Scientist: The target is mitochondrial cytochrome c oxidase subunit 6 from Dikarya, and the site is a mostly helical surface. The binder is an antibody Fv with a heavy chain (HC) and a light chain (LC), each numbered sequentially.

Target: MGGRYEKEFEAVQDVFELQRNLNNAFAYDLVPSPSVIVAALKAARRVNDYPTAVRIFEGIKAKVENKGQYDEYLKELEPLREELGINLKESMYPDPTR

Starting binder: VH: QVQLVQSGAEVKKPGASVKVSCKGSGYTFTSDIIHWVRQAPGQRLEWIGEIDTSVEGTKYNQKFKGRVTLTVDISASTAYMELSSLRSEDTAVYYCARDFFDRGELRIIWGQGTLVTVSS VL: DVVMTQSPLSLPVTPGEPASISCRSSQSLVNFLGFTFLNWYLQKPGQSPQLLIYGISRRASGVPDRFSGSGSGTDFTLKISRVEAEDVGVYYCMQENLRSATFGQGTKVEIK

This is the structural model for those sequences.
Amino acid sequence: MGGRYEKEFEAVQDVFELQRNLNNAFAYDLVPSPSVIVAALKAARRVNDYPTAVRIFEGIKAKVENKGQYDEYLKELEPLREELGINLKESMYPDPTR
Amino acid sequence: QVQLVQSGAEVKKPGASVKVSCKGSGYTFTSDIIHWVRQAPGQRLEWIGEIDTSVEGTKYNQKFKGRVTLTVDISASTAYMELSSLRSEDTAVYYCARDFFDRGELRIIWGQGTLVTVSS
Amino acid sequence: DVVMTQSPLSLPVTPGEPASISCRSSQSLVNFLGFTFLNWYLQKPGQSPQLLIYGISRRASGVPDRFSGSGSGTDFTLKISRVEAEDVGVYYCMQENLRSATFGQGTKVEIK
């Protein structure tokens, strides 16, 4: 999964192409690897699709088995997320019951 | 020039199987999705399924209840659709189609179609 | 399964006049990532289908700007601002989701 999708995301030039590649990458039962996610986030920044960059994190959150796994992804991706200026949905719209 | 060339027309009896080929010309299958679509005489287009040539992942229309198998031979740049337990209502033109991005724009290339006739 | 319903099924037109084709889905086409993949195809007499519009409103390469698409959720529209003789054929909407793809019944556009 990883190598092919990394190359696909590196070639992305358009918002629709980004979205279709993301749809394919998340189509299976596995969470895309951190290296695939990195490529997708860089593509989202390159095409200026900030909502999709936020949705990538929502996609990871939906696919992992528990919050601990999601937190591990967040730790690994945090330097890049900050470098690219991506704010998480939960940071912008905090759940008042948490 | 990129083209998809399909195998020739077939006449089959009910209960038989048919295997339609779809060969890419002017390129090799690398990271393609090949769709299969049919059209019975006078009827709408009907999606059969798709195969991702890089991972051989498939999706199938539930209507076909396991009668269809999609495969690919990457070295021959050829995709195949096999439909078994044929019925008269399977008489249709069968198309393959490739989608890909060219300079950020979606393009879809269709084969010329293959007529499969199922009659007793 | 998603059912796509087009109207009208037959659309006789006079050249130079506008045409509009409706496509409605049985459920929202917004997937879990928030994306919608809704396409329009034209099948001219005796030909394979050709892509006109993808992603609801994006014109495919080489498609004249008299063709436009719009819509969201469950309701989508293809418009032709001024119909020309070469526009005759059957128009199909098509949705893609993670499990399947589904075409509408088709709308036959012909010159009256």

How do they meet?

Colleague: LC Phe37 and HC Phe101 both lie against target Phe16 and Arg20. HC Asp99 and LC Glu96 form salt bridges with that arginine, while LC Arg58 pairs with target Asp14 and HC Asp52 with target Arg4. All structures and binding effects here are computed predictions, not measurements.

Scientist: What's the verdict on the first trial, HC Ser31→Tyr + HC His35→Gln + LC Leu33→Lys?

Colleague: Unfavourable, with much weaker predicted binding. Originally, HC Ser31 touches target Arg4, HC His35 grazes target Arg20, and LC Leu33 rests on target Leu22. A charge beside that leucine may be costly, but the variant has no reliable pose to check.

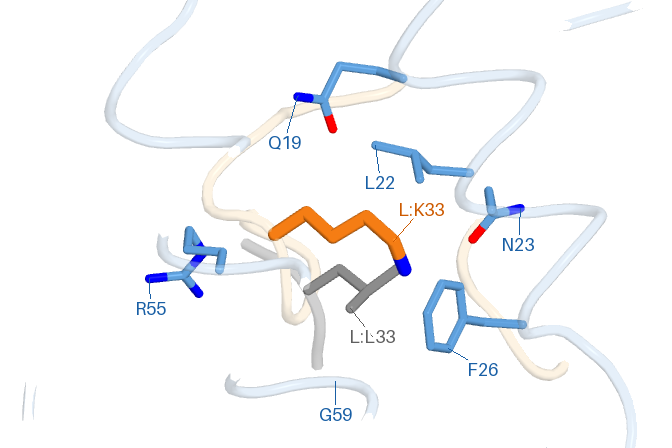
LC Leu33→Lys near target Leu22 and Arg55, with the old side chain gray, the new one orange and target residues blue. Each close-up shows one of several predicted models, with close polar atoms joined by dashes; some don't hold up in repeat predictions, and the text doesn't count them.

Scientist: Would an LC Tyr54→Phe + LC Leu98→Met variant lose its grip?

Colleague: No, its grip is predicted to tighten, and it becomes the working design. Either ring at LC 54 contacts target Phe16. The flexible methionine keeps target Asn23 and trades Ala27 for Phe26, while LC Phe32 gains target Ala62 and Lys63. That packing may outweigh LC Arg58 leaving target Phe16.

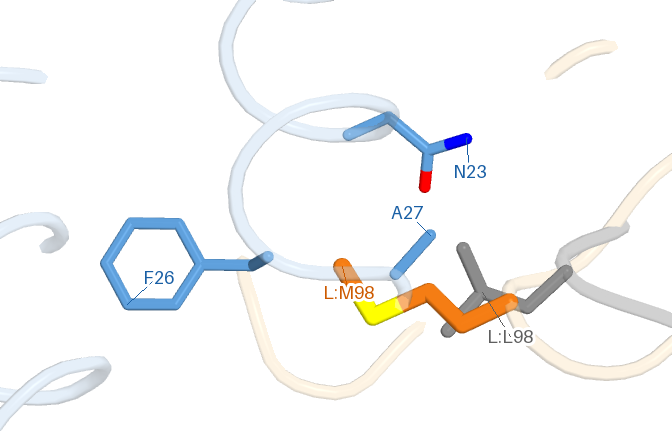
LC Leu98→Met beside target Asn23, Phe26 and Ala27.

Scientist: Is HC Asp52→Leu + HC Val55→Ile harmful or helpful to the complex?

Colleague: Helpful, by prediction, and both edits carry forward. HC Asp52, by now hydrogen-bonded to target Tyr5 and touching Tyr28, gives way to a leucine that only brushes Tyr5. The larger HC Ile55 keeps target Met1 and adds Tyr5. Nonpolar packing may compensate for the losses, which include LC Glu96's salt bridge.

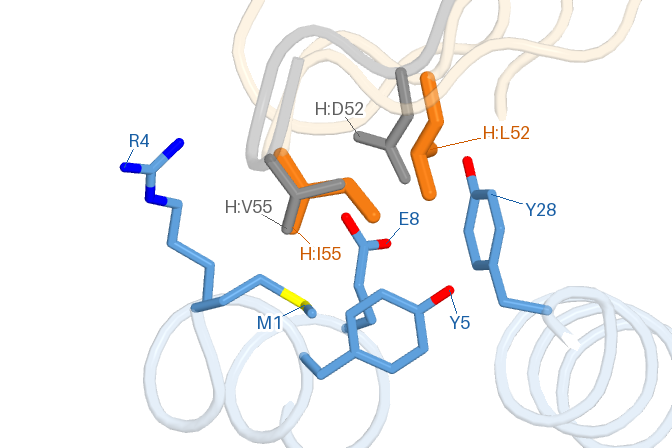
HC Asp52→Leu + HC Val55→Ile near target Met1, Tyr5 and Tyr28, with the old binder laid onto the new pose.

Scientist: Would HC Gly57→Leu + LC Arg99→Tyr make binding worse or better?

Colleague: Neither, in the model, so the working design stays. The leucine develops a faint contact with target Tyr28 into packing, but the tyrosine gives up a salt bridge to target Asp29. The two may cancel.

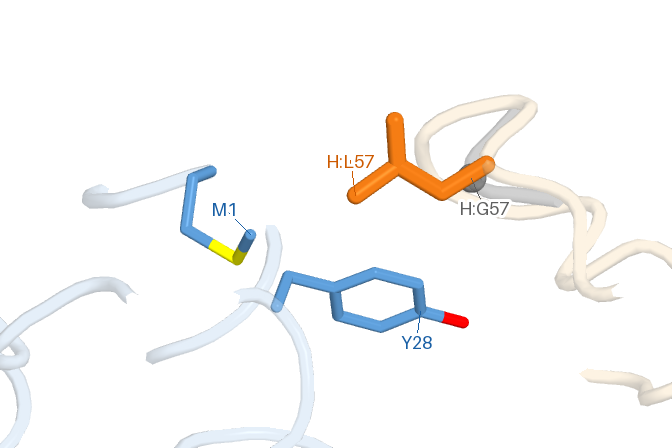
HC Gly57→Leu beside target Met1 and Tyr28.

Scientist: Is complex formation favoured or disfavoured by HC Ile33→Val + LC Asn31→Gly + LC Leu33→Val?

Colleague: Strongly disfavoured, as computed. All three side chains shrink. HC 33 stops packing against target Arg20, LC 31 loses its hydrogen bond to target Asn23, and LC 33 leaves target Leu22 and Phe26. The replacements probably lack the reach.

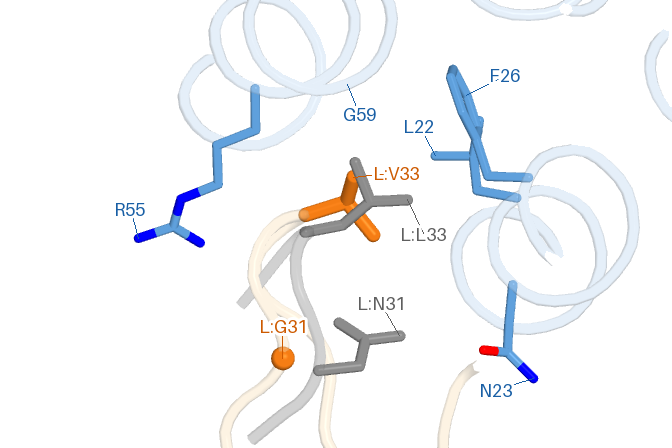
LC Asn31→Gly + LC Leu33→Val near target Leu22, Asn23 and Phe26.

Scientist: Could HC Ile55→Val + LC Gly55→Arg give a tighter hold?

Colleague: No, a far looser one is predicted, with no dependable pose. The valine shortens a side chain that covers target Met1 and Tyr5. LC Gly55 sits just within reach of target Phe16, where a bulky arginine may not fit.

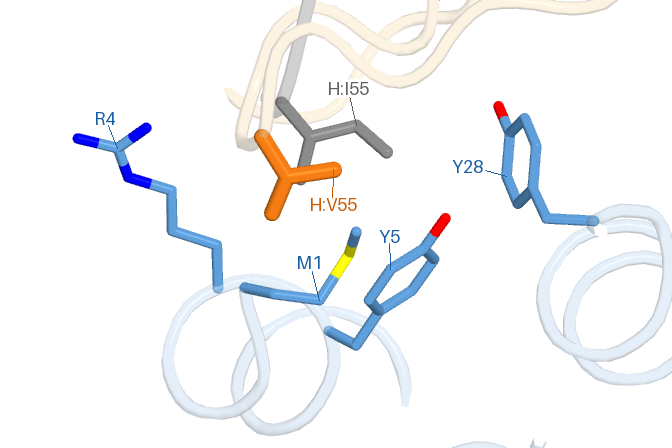
HC Ile55→Val beside target Met1 and Tyr5.

Scientist: What's the verdict on HC Ile55→Phe + HC Leu106→Glu + LC Phe37→Asp?

Colleague: Unfavourable: predicted binding falls sharply, and the binder cannot be placed reliably. In the working design, HC Ile55 meets target Met1 and Tyr5, HC Leu106 skims target Phe16 and Arg20, and LC Phe37 spans target Phe16, Gln19, Arg20 and Asn23. Two acids probably make poor neighbours for the Phe16 ring.

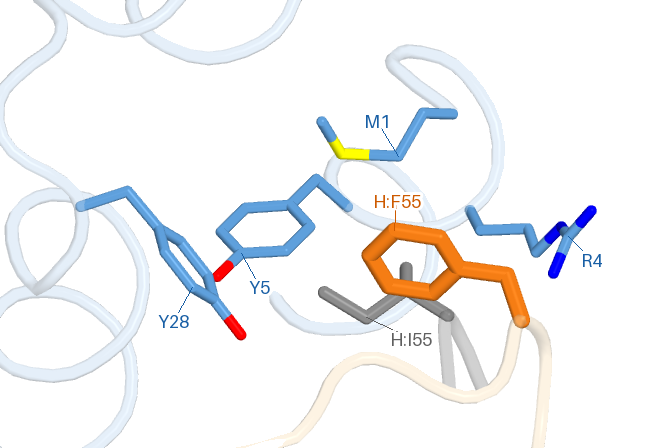
HC Ile55→Phe near target Met1 and Tyr5, with the variant laid onto the earlier design's pose.

Scientist: Would the binder lose grip with HC Ile55→Thr + LC Phe37→Arg?

Colleague: Yes, its modelled grip loosens greatly. The threonine keeps target Tyr5 but drops Met1. The arginine keeps target Arg20 and Asn23 but drops Phe16 and Gln19, and LC Asn31 loses its hydrogen bond. Putting one arginine against another may add repulsion.

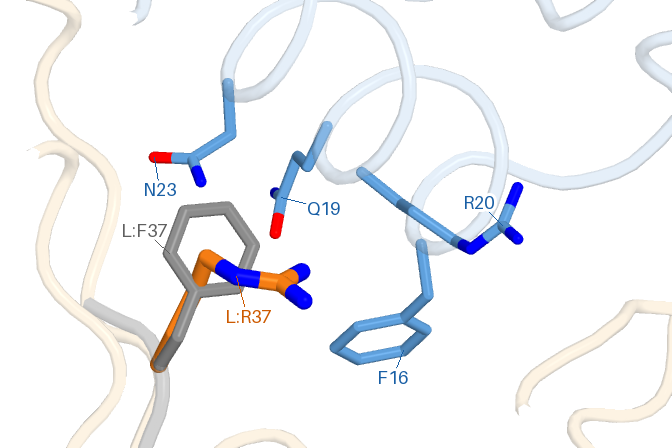
LC Phe37→Arg among target Phe16, Gln19, Arg20 and Asn23.

Scientist: Is HC Arg103→Phe + LC Phe54→Gly harmful or helpful?

Colleague: Very harmful, the prediction says. HC Phe103 settles against target Gln13, which the arginine hardly reaches. However, the glycine removes a ring from target Phe16, and HC Phe101 loses target Glu17. Uncovering Phe16 plausibly costs more than the new contact returns.

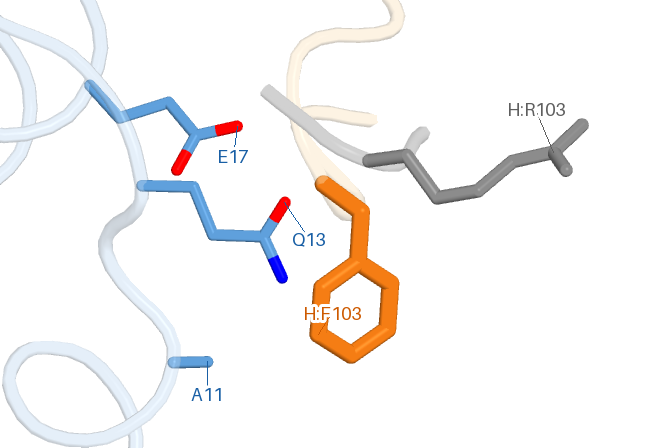
HC Arg103→Phe near target Gln13 and Glu17.

Scientist: Would binding be worse or better with HC Glu50→Gln + HC Phe101→Ser + HC Gly104→Arg?

Colleague: Much worse, as modelled, and no trustworthy pose emerges. HC Glu50 and Gly104 have only marginal contacts beforehand, whereas HC Phe101 covers target Phe16, Glu17 and Arg20. Replacing that broad ring with a small polar group is one likely cause.

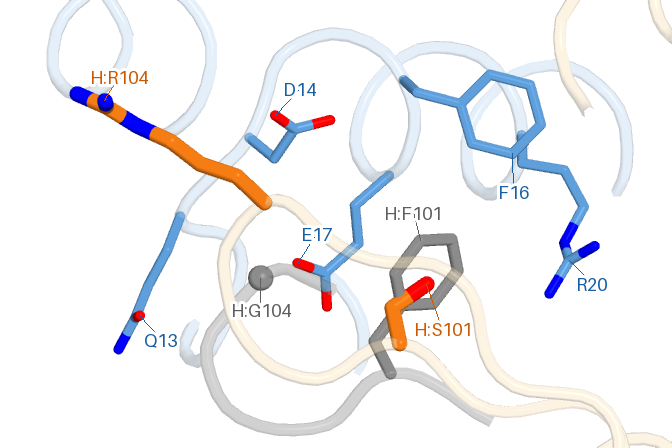
HC Phe101→Ser + HC Gly104→Arg near target Phe16, Glu17 and Arg20, with the variant laid onto the earlier design's pose.

Scientist: Does HC Gly57→Ser + LC Arg58→Gly favour or disfavour the complex?

Colleague: It is predicted to disfavour it heavily, leaving the pose uncertain. HC Gly57 only grazes target Tyr28, but LC Arg58 supplies the salt bridge to target Asp14. Glycine cannot replace that charge, which may explain the drop.

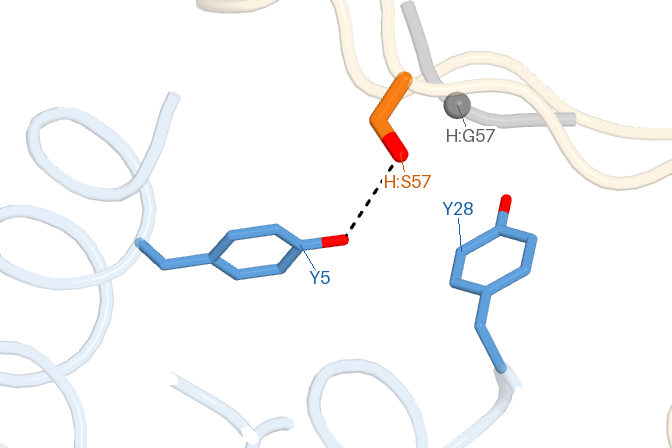
HC Gly57→Ser beside target Tyr5 and Tyr28.

Scientist: Could HC Asp99→Thr + HC Phe101→Ile tighten the hold?

Colleague: No, the expected hold is far looser. The isoleucine retains the ring's three target partners, but the neutral threonine loses the salt bridge to target Arg20. LC Glu96 regains its own bridge there, apparently without making up for the missing acid or ring.

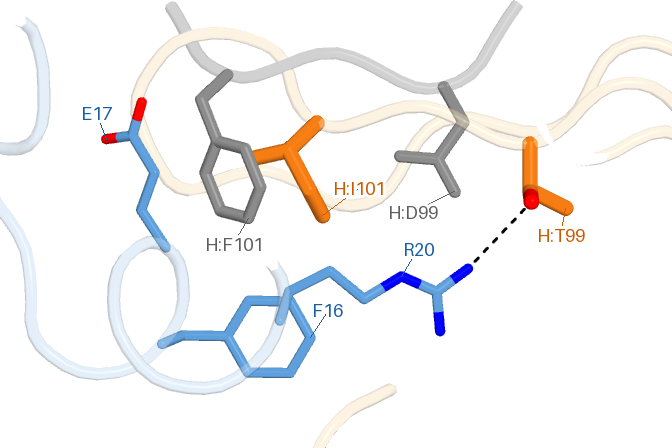
HC Asp99→Thr + HC Phe101→Ile beside target Phe16, Glu17 and Arg20.

Scientist: What's the verdict on LC Leu33→Tyr + LC Phe37→Asp?

Colleague: Unfavourable, with weaker computed binding. The tyrosine adds target Gln19, Asn23 and Arg55, and the aspartate forms a salt bridge with target Arg20. Yet LC 37 abandons target Phe16, Gln19 and Asn23, and LC Asn31's hydrogen bond disappears. A new charge pair seems a poor substitute for the ring's coverage.

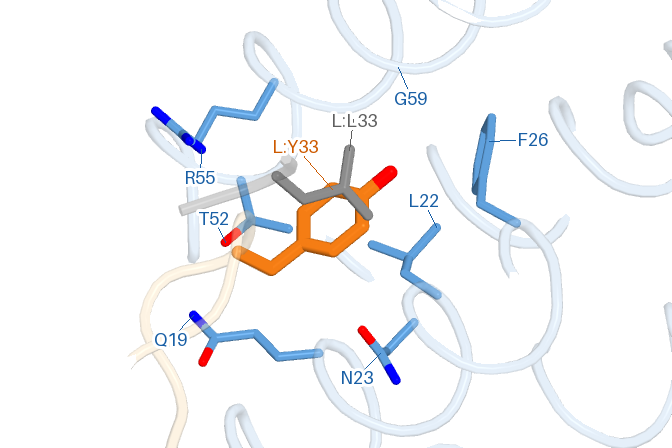
LC Leu33→Tyr among target Gln19, Leu22, Phe26 and Arg55.

Scientist: Would HC Ile33→Leu + HC Ile108→Val + LC Phe54→Tyr loosen the grip?

Colleague: No, the predicted grip stays about the same, and the edits aren't kept. HC 33 eases away from target Arg20, and HC 108 has no lasting contact either way. LC Tyr54 preserves the ring against target Phe16, which LC Arg58 touches again.

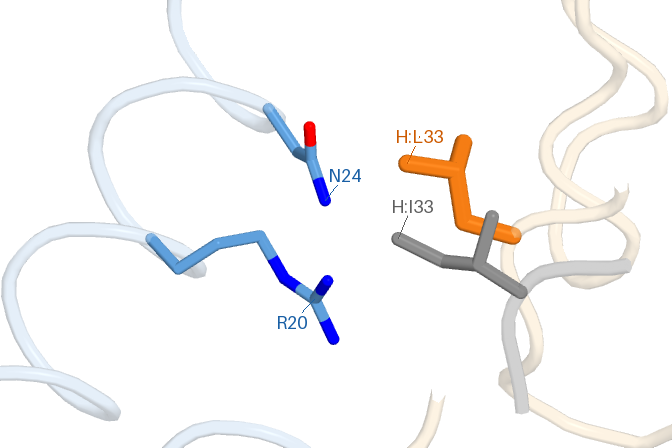
HC Ile33→Leu near target Arg20 and Asn24.

Scientist: Is HC Gly104→Leu + LC Arg58→Tyr + LC Arg99→Lys harmful or helpful?

Colleague: Severely harmful in the prediction, with no credible pose. Beforehand, LC Arg58 and Arg99 pair with target Asp14 and Asp29, respectively. Lysine keeps the charge, but tyrosine doesn't. The leucine might also crowd target Gln13, Asp14 and Glu17, which the glycine just brushes.

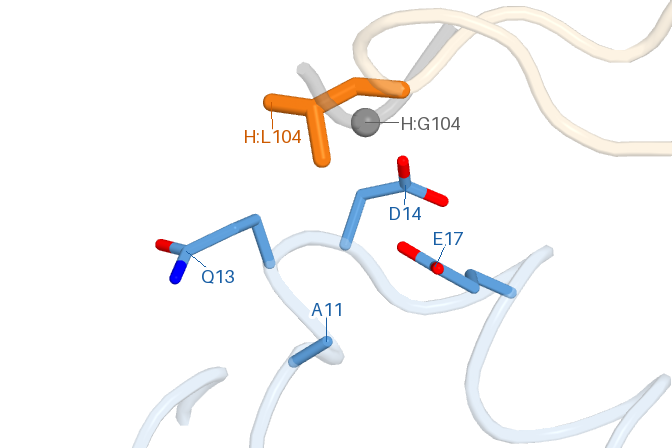
HC Gly104→Leu near target Gln13, Asp14 and Glu17.

Scientist: Would HC Ile33→Asn + HC Ile55→Ala + LC Thr36→Val make a worse or better binder?

Colleague: Worse, by prediction. HC 33 slips from packing against target Arg20 to skimming it, and the alanine falls short of target Met1 and Tyr5. LC 36 has no stable contact before or after, so lost isoleucine packing is the likelier cause.

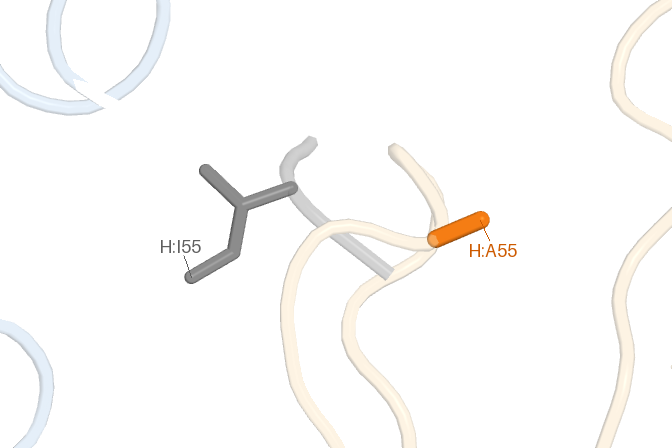
HC Ile55→Ala, with the old binder laid onto the new pose and no target residue close enough to draw.

Scientist: Is complex formation favoured or disfavoured by HC Ser54→Tyr + HC Arg107→Lys + LC Phe54→Tyr?

Colleague: Favoured in the model, and all three join the working design. HC Ser54's hydrogen bonds to target Arg4 and Glu8 give way to a tyrosine that lies against target Arg4, Tyr5 and Glu8 and hydrogen-bonds to Asn24. HC 107 has no lasting contact, and LC Tyr54 stays on target Phe16, rejoined by LC Arg58. HC Tyr54's mix of ring and hydroxyl may explain the gain, though no trial isolates it.

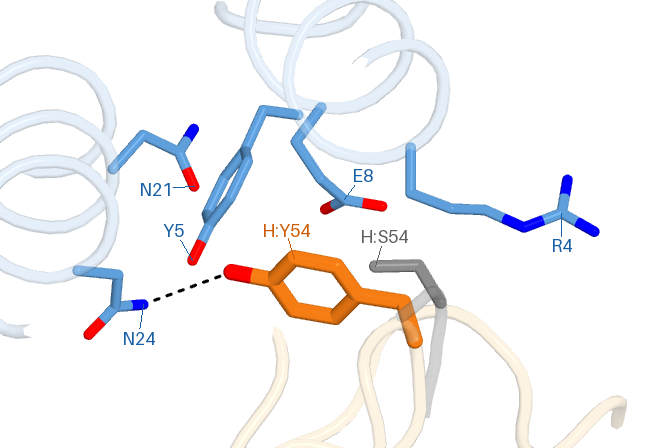
HC Ser54→Tyr among target Arg4, Tyr5, Glu8 and Asn24.

Scientist: Which design is best overall?

Colleague: That one, with far better predicted binding than the start and a moderately confident interface. It carries HC Asp52→Leu + HC Ser54→Tyr + HC Val55→Ile + HC Arg107→Lys + LC Leu98→Met, with LC 54 back at tyrosine.

Final binder: VH: QVQLVQSGAEVKKPGASVKVSCKGSGYTFTSDIIHWVRQAPGQRLEWIGEILTYIEGTKYNQKFKGRVTLTVDISASTAYMELSSLRSEDTAVYYCARDFFDRGELKIIWGQGTLVTVSS VL: DVVMTQSPLSLPVTPGEPASISCRSSQSLVNFLGFTFLNWYLQKPGQSPQLLIYGISRRASGVPDRFSGSGSGTDFTLKISRVEAEDVGVYYCMQENMRSATFGQGTKVEIK

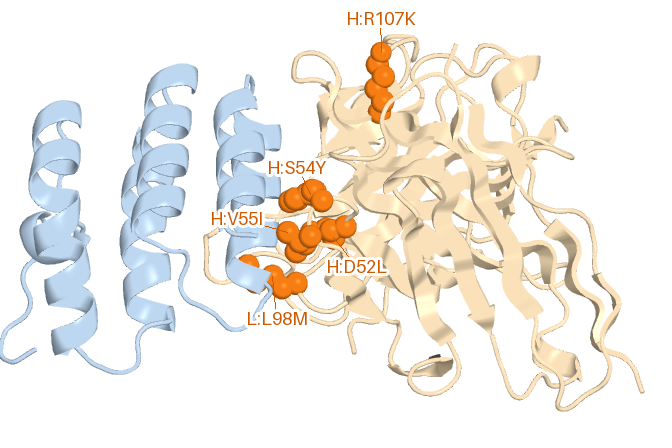
The final complex, with the target pale blue, the binder pale orange and side chains that differ from the start as orange spheres.

Scientist: So what does this target want from a binder?

Colleague: Because the edits come in groups, preferences at single positions are inferences. The predictions favour aromatic cover around target Phe16 and Arg20, from LC Phe37, HC Phe101 and either tyrosine or phenylalanine at LC 54. They also favour matched polar partners: HC Asp99 for target Arg20, LC Arg58 for target Asp14, and LC Asn31 for target Asn23.

Around that core, they favour side chains long enough to pack: LC Leu33 and Met98 at target Phe26, HC Ile55 at target Met1 and Tyr5, and HC Tyr54 across target Arg4, Tyr5 and Glu8. They argue against shrinking those side chains, putting charges in place of the central nonpolar ones, or sacrificing the HC Asp99 and LC Arg58 salt bridges, even when new contacts appear elsewhere.